# Designing a minibinder against an ABC transporter domain-containing protein

Target, an ABC transporter domain-containing protein: MLETKNLGFWYQNQADTLFKEVNLQFEAGKMYAILGKSGSGKTTFLSLISALESPKEGEILYNTENLDKIGLTRFRRHHLAIVFQAYNLLTYMTAYQNVSSALDISGVKKENKRTFITESLKSVGITEDLCHKKVAQLSGGQQQRVAIVRAMITGADIIVADEPTGNLDAETGREMIALFEKIAHEQGKIVILVTHDSDIAKRSDVTYELKDKVFHVRS

Starting binder: MTAFERTLQGVALLASDLLTFILWYPRNFPGQPMSPRQQEVVRDYLEYIAEWWEKAERDLPEDLRRGGR

Computed backbone of the complex, before any changes:
Amino acid sequence: MLETKNLGFWYQNQADTLFKEVNLQFEAGKMYAILGKSGSGKTTFLSLISALESPKEGEILYNTENLDKIGLTRFRRHHLAIVFQAYNLLTYMTAYQNVSSALDISGVKKENKRTFITESLKSVGITEDLCHKKVAQLSGGQQQRVAIVRAMITGADIIVADEPTGNLDAETGREMIALFEKIAHEQGKIVILVTHDSDIAKRSDVTYELKDKVFHVRS
Amino acid sequence: MTAFERTLQGVALLASDLLTFILWYPRNFPGQPMSPRQQEVVRDYLEYIAEWWEKAERDLPEDLRRGGR
């Protein structure tokens, strides 16, 4: 479980507090939405729970341990997968090669690496023939599915996505949200979607709306 | 695929991740200087690249290593 305890943050001046006394919980097997308008502080919140920024007050815990005690580099490398709105696939490489490189870098060992990679890609709708195409030949939705697998192939427990459908048409976006839902419910992952789209929030198991510096629970 | 090609792909992947973070930051935090923690994130990526290169260099055939003089 990932959780915040009395979390507070401001950039330069405490008088300009973005939020304070934030107490939220993110459980394995559930998909969460952090809903907020542009400039609300939702992306700042993403940076805090992703160990890209430090809280000014309070703490963030993963499985009851403070992130600083776990080690922030260790947390980012081994427990967390971040999917930015602009995915960073190596376009001259295949989907298979992108995922294989991430697995190699992670040091995670698999008895049958090829099968593990191809089955992981198949689980998100990237078939055997698609996985051997260069990323540039894939659709935007297919590329994002590859990016998710590449981010998750290390065995991360938490996936955080920043505006995951912002570059996608409505139908492709709905398919992508269904994929995140499957990752949460079927793989038992913590899934956190940071978005301004209330339709995404409606698909989530729990919605935390950031409005006027306060997080509100919505259904 | 050769060991050297895997090294290049790993370096390219980590560099692409670092670039993605560097480009994401000013888009989402305009006018904000990087905090000490955010500078540490950049350093962690650079160290990860170096760690990967060093690991892959140990696996290269001797004639491809610089110390093979």

All structures and effects on binding here are computed predictions, not measurements.

## 1. Leu13 to Ile, Arg27 to Tyr, Arg37 to Tyr

Leu13, in the binder's first helix, packs against target Ser101, Ala102 and Ile105, while Arg27 has no stable contact. Arg37, in the second helix, touches target Glu53 and Leu72, hydrogen-bonds to Ser54 and pairs with Asp68.

This variant is predicted to bind worse, so the start remains the running best. No reliable pose emerges. Ile branches close to the backbone and Tyr cannot form a salt bridge, so either could contribute.

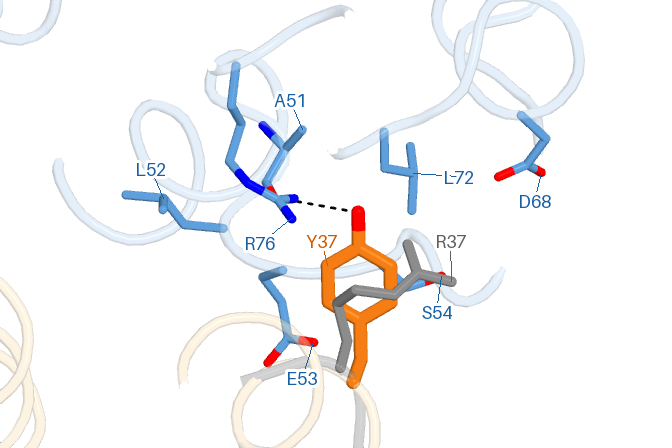
Arg37 to Tyr near target Glu53, Ser54, Asp68 and Leu72, with the old side chain gray, the new one orange and target residues blue. Here and below, any dashes link polar atoms that lie close in one sampled model; only those that persist from model to model count as bonds in the text.

## 2. Asn28 to Gly, Tyr48 to Phe

Asn28, late in the first helix, rests on target Thr43. Tyr48, in the second, lies against target Arg77 and Ile105.

If both substitutions are made, the binder is expected to bind far worse, and they are dropped. Its placement becomes uncertain. Gly may loosen the helix and Phe removes a hydroxyl, but their effects cannot be separated.

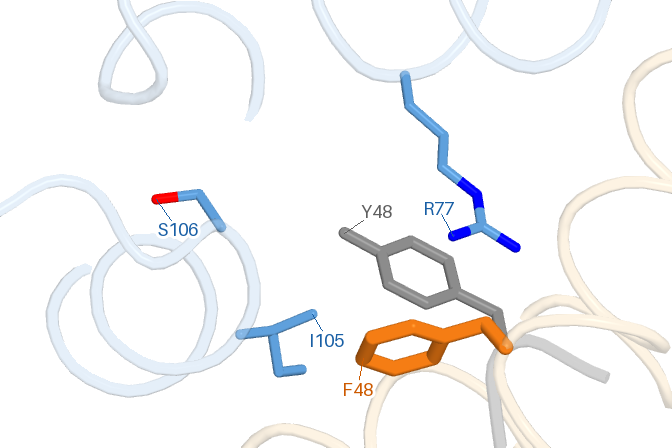
Tyr48 to Phe, overlaid on the earlier design's pose, near target Arg77 and Ile105.

## 3. Asn28 to Ala, Gln32 to Lys

Asn28 touches target Thr43, and Gln32, in the loop between the binder's helices, touches target Tyr11.

Benchmarked against the running best, this variant ranks about equally for predicted binding and is not kept. Ala28 only grazes Thr43, Lys32 stays on Tyr11, and binder Arg37 loses its salt bridge to Asp68. Those weakened contacts seem dispensable, unless Lys compensates.

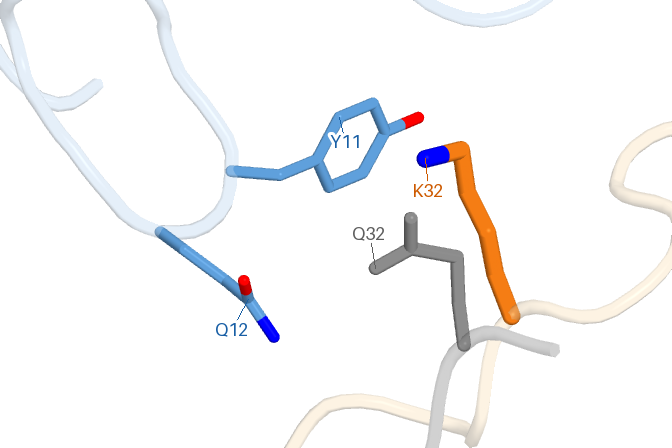
Gln32 to Lys beside target Tyr11 and Gln12.

## 4. Leu13 to Ser, Trp52 to Val

Leu13 covers target Ser101, Ala102 and Ile105. Trp52, in the second helix, meets target Asp104 and Ile105.

Predicted binding strength shrinks sharply, and the variant is discarded. There is no dependable pose to inspect, but shrinking two large hydrophobic side chains around Ile105 plausibly leaves that patch poorly covered.

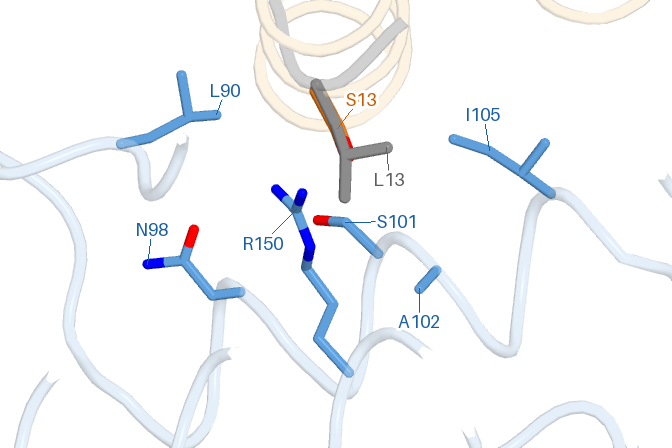
Leu13 to Ser among target Leu90, Ser101, Ala102 and Ile105.

## 5. Leu13 to Ile, Ser35 to Leu, Arg37 to Tyr

Two substitutions from variant 1 return, at Leu13 by target Ile105 and Arg37 by target Ser54 and Asp68. The third replaces loop residue Ser35, which hydrogen-bonds to target Glu53.

When introduced together, these greatly impair predicted binding and are set aside. The pose is again unresolved. Leu cannot replace Ser's hydrogen bond, which may add to any cost of the other two.

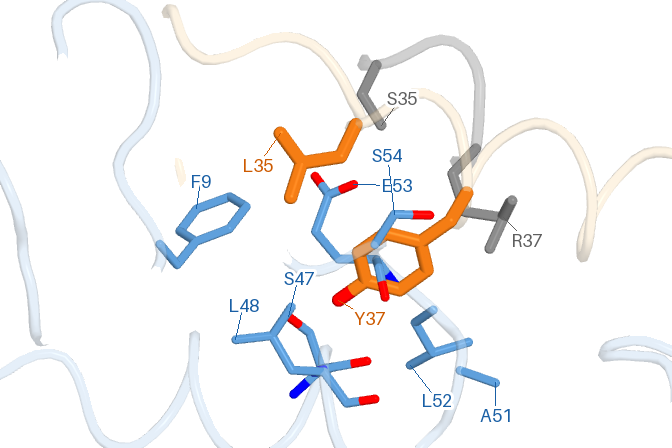
Arg37 to Tyr and Ser35 to Leu, overlaid on the earlier design's pose, near target Leu52, Glu53 and Ser54.

## 6. Val41 to Met, Tyr48 to His

In the second helix, Val41 contacts target Leu52, and Tyr48 spans target Arg77 and Ile105.

The variant is predicted to bind about as well, leaving the running best unchanged. Met41 reaches Arg76 as well as Leu52, while His48 keeps only Arg77. Binder Gln38 shifts its hydrogen bond from Glu53 to the Leu52 backbone. Gains and losses may cancel.

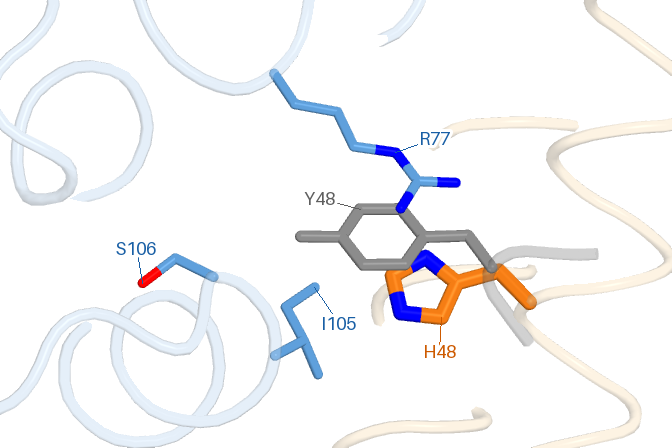
Tyr48 to His near target Arg77 and Ile105.

## 7. Gln9 to Glu, Ala12 to Val, Arg37 to Gln

In the first helix, Gln9 sits on target Met93 and Ala12 on target Leu90. Arg37 contacts target Glu53, Ser54, Asp68 and Leu72.

If these are made, the binder is expected to bind equally well, and none is adopted here. Glu9 adds a hydrogen bond to Ser101, and Val12 stays on Leu90. Gln37 gives up Ser54 and Asp68 but bonds to the Ala51 backbone, suggesting that this position can do without a charge.

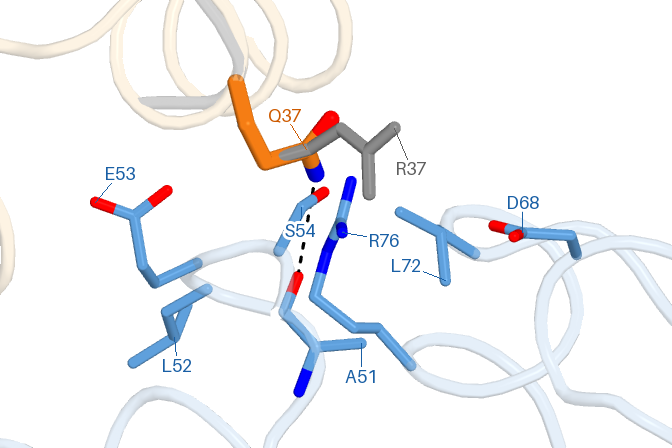
Arg37 to Gln near target Ala51, Glu53, Ser54, Asp68 and Leu72.

## 8. Phe29 to Ile, Asp44 to Arg

Loop residue Phe29 nestles against target Tyr11, Thr43 and Thr44. Asp44, in the second helix, hydrogen-bonds to target Thr73 and pairs with Arg76.

Against the running best, this variant ranks far lower for predicted binding and is rejected. It finds no convincing pose. Arg44 would likely be repelled by target Arg76 and Arg77, and Ile29 lacks the broad ring, so both are suspects.

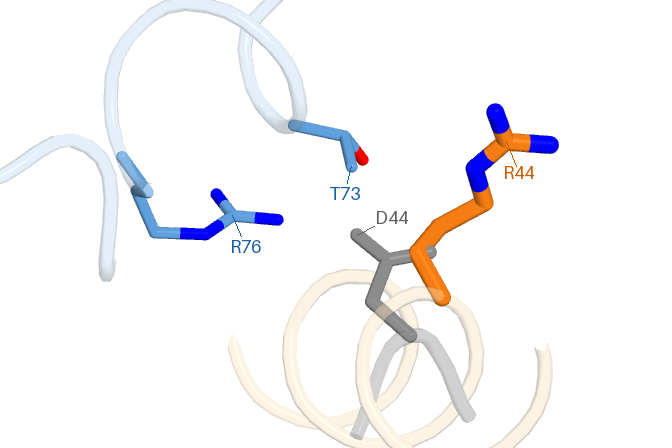
Asp44 to Arg, overlaid on the earlier design's pose, near target Thr73 and Arg76.

## 9. Gln32 to Arg

Gln32 leans on target Tyr11 from the binder's loop.

Predicted binding strength grows, making this variant the running best. Arg32 has the same partner, so the contacts alone do not explain the gain. Its flat, charged guanidinium group may suit the aromatic ring better than Gln's amide or the Lys tried in variant 3.

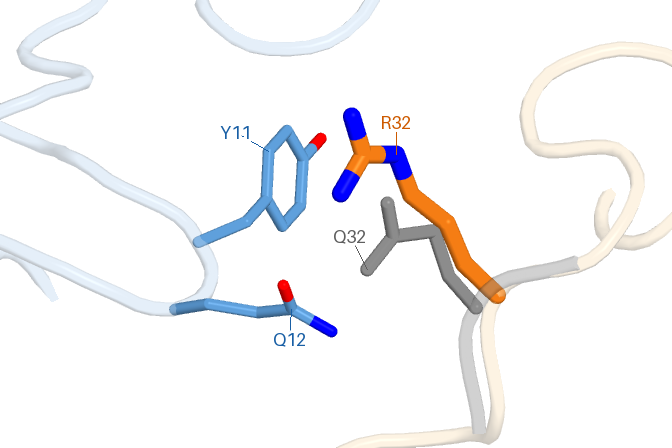
Gln32 to Arg beside target Tyr11 and Gln12.

## 10. Leu13 to Ile, Ser16 to Tyr, Asn28 to Thr

Leu13 now touches target Arg150 as well as Ser101, Ala102 and Ile105. Ser16, a turn further along, hydrogen-bonds to the backbone of target Asn88, and Asn28 meets target Thr43.

When introduced, these severely impair modelled binding and are not retained. Ile13 trades Ala102 and Arg150 for Leu90 and Asn98. Tyr16 packs along Asn88 to Leu90 without the hydrogen bond, and Thr28 keeps Thr43. Binder Trp24 also loses Leu46, so the new shapes may shift the first helix.

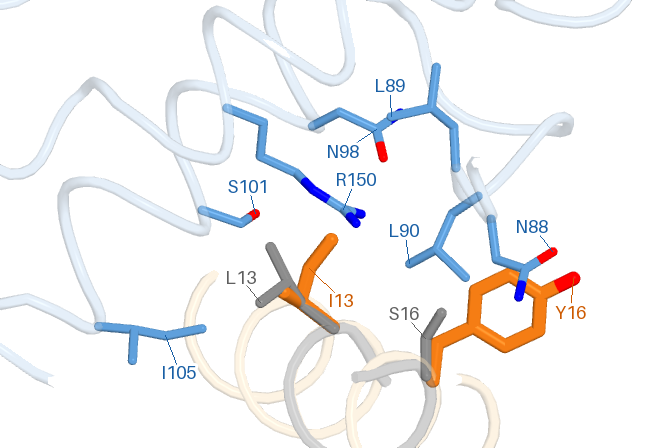
Leu13 to Ile and Ser16 to Tyr near target Asn88, Leu90, Ser101 and Ile105.

## 11. Gln9 to Pro

Gln9 contacts target Met93 from within the first helix.

The Pro variant is predicted to bind worse, so Gln stays. Pro9 still touches Met93, but binder Trp24 loses target Leu52. Proline lacks a backbone hydrogen-bond donor and may distort the helix.

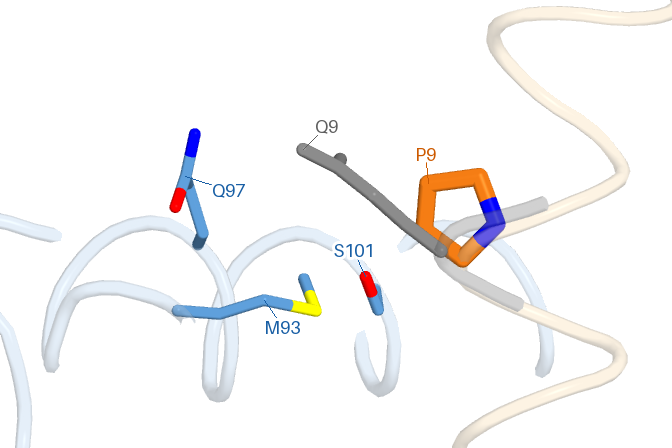
Gln9 to Pro near target Met93, Gln97 and Ser101.

## 12. Arg32 to Met

Arg32 lies against target Tyr11.

If it becomes Met, the binder is expected to bind worse, so Arg is retained. Met32 also reaches Tyr11, which suggests that the guanidinium group offers something a long nonpolar chain does not.

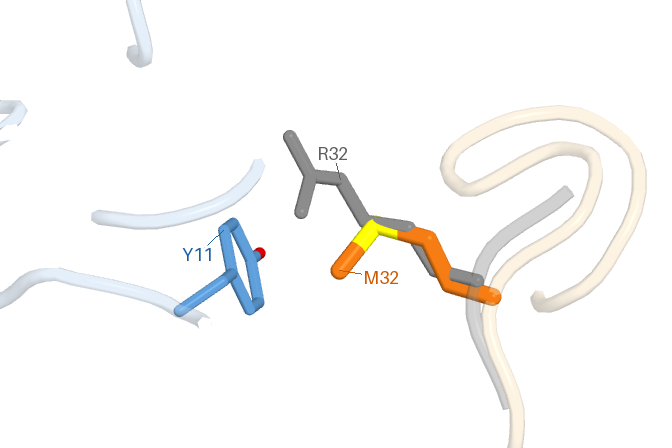
Arg32 to Met beside target Tyr11.

## 13. Gln9 to Arg, Arg37 to Gln, Tyr48 to Gln

Gln9 touches target Met93. Arg37 meets target Glu53 and Leu72 and bonds to Ser54. Tyr48 packs against target Arg77 and Ile105, also bonding to the latter's backbone.

Benchmarked against the running best, this variant ranks higher for predicted binding, and all three substitutions carry forward. Arg9 extends to Gln97, Gln37 again bonds to the Ala51 backbone, and Gln48 keeps only Arg77. Binder Asp44 gains a salt bridge to Arg77, while Asp17 loses one to Arg150. Gln37 also appeared in the neutral variant 7, and no single substitution can be credited.

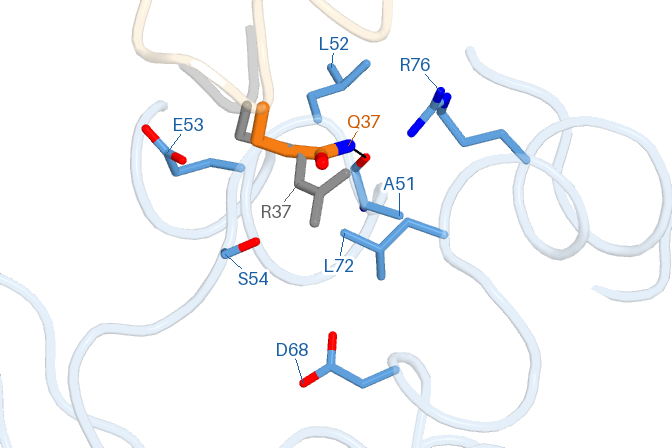
Arg37 to Gln near target Ala51, Glu53, Ser54 and Leu72.

## 14. Arg6 to Val, Phe29 to Leu, Gln48 to Met

Arg6, early in the first helix, only brushes target Asp104. Phe29 contacts target Tyr11, Thr43 and Thr44, and Gln48 contacts target Arg77.

Computed binding strength falls steeply, and the variant is discarded. Val6 and Met48 keep their predecessors' partners, but Leu29 loses both threonines and binder Trp24 loses Leu52. Together with variant 8, this points toward the ring at 29, though neither isolates it.

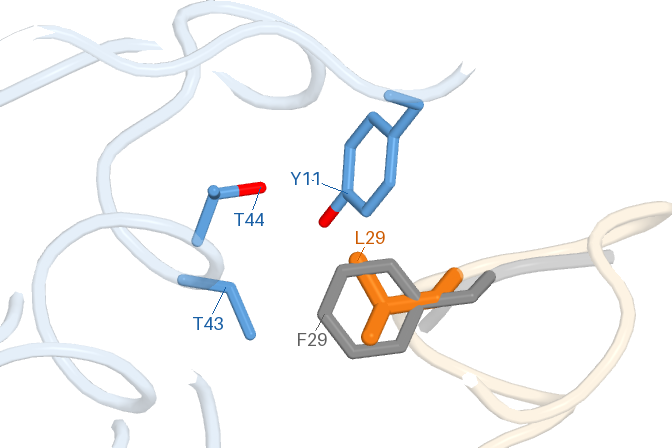
Phe29 to Leu near target Tyr11, Thr43 and Thr44.

## 15. Gly10 to Ala, Pro61 to Ala

Gly10, in the first helix, skims target Ser101 and Ile105. Pro61, in the second, makes no lasting target contact.

When introduced, the pair improves predicted binding and is kept. Ala10 packs against Ile105, while Ala61 still has no steady partner. The added methyl may fill a gap, and Ala favors helices more than Gly or Pro does, so either substitution could help.

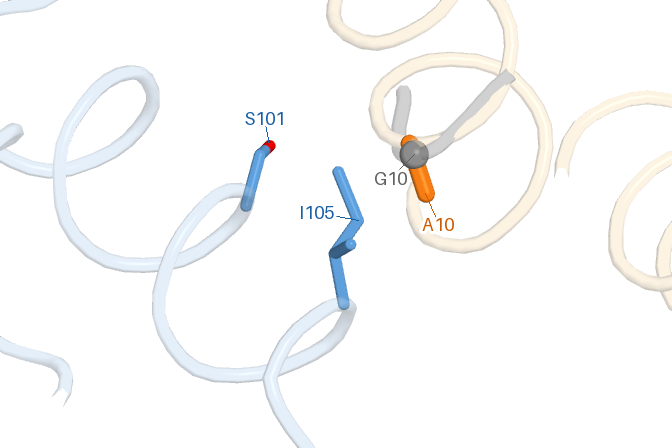
Gly10 to Ala near target Ser101 and Ile105.

## What the predictions favor

Variant 15 is the best overall, with a confidently modelled interface and far better predicted binding than the start. It carries Arg9, Ala10, Arg32, Gln37, Gln48 and Ala61.

Final binder: MTAFERTLRAVALLASDLLTFILWYPRNFPGRPMSPQQQEVVRDYLEQIAEWWEKAERDLAEDLRRGGR

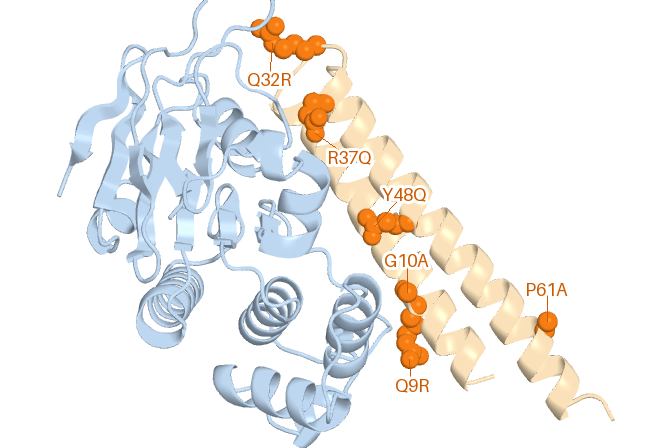
The final complex, with the target pale blue, the binder pale orange and side chains differing from the start as orange spheres.

The predictions favor hydrophobic cover around target Ile105, supplied by binder Ala10, Leu13, Leu14 and Trp52. At target Tyr11, they favor Arg32 alongside an aromatic Phe29, which also reaches Thr43 and Thr44. Binder Thr20, Phe21 and Trp24 cover target Leu52 and Phe84, with hydrogen bonds to Asn88 and Asp162, although these three were never varied.

Polar side chains appear to suit the rest: Arg9 by target Met93 and Gln97, Ser35 and Gln38 by Glu53, Gln37 by the Ala51 backbone, and acidic Asp44 with Gln48 by Arg77.

The predictions argue against Pro at binder position 9 and Met at 32. Less certainly, because these came in combinations, they disfavor replacing Leu13 or Phe29, shrinking Trp52, placing Tyr at 16 or 37, and reversing the charge at 44.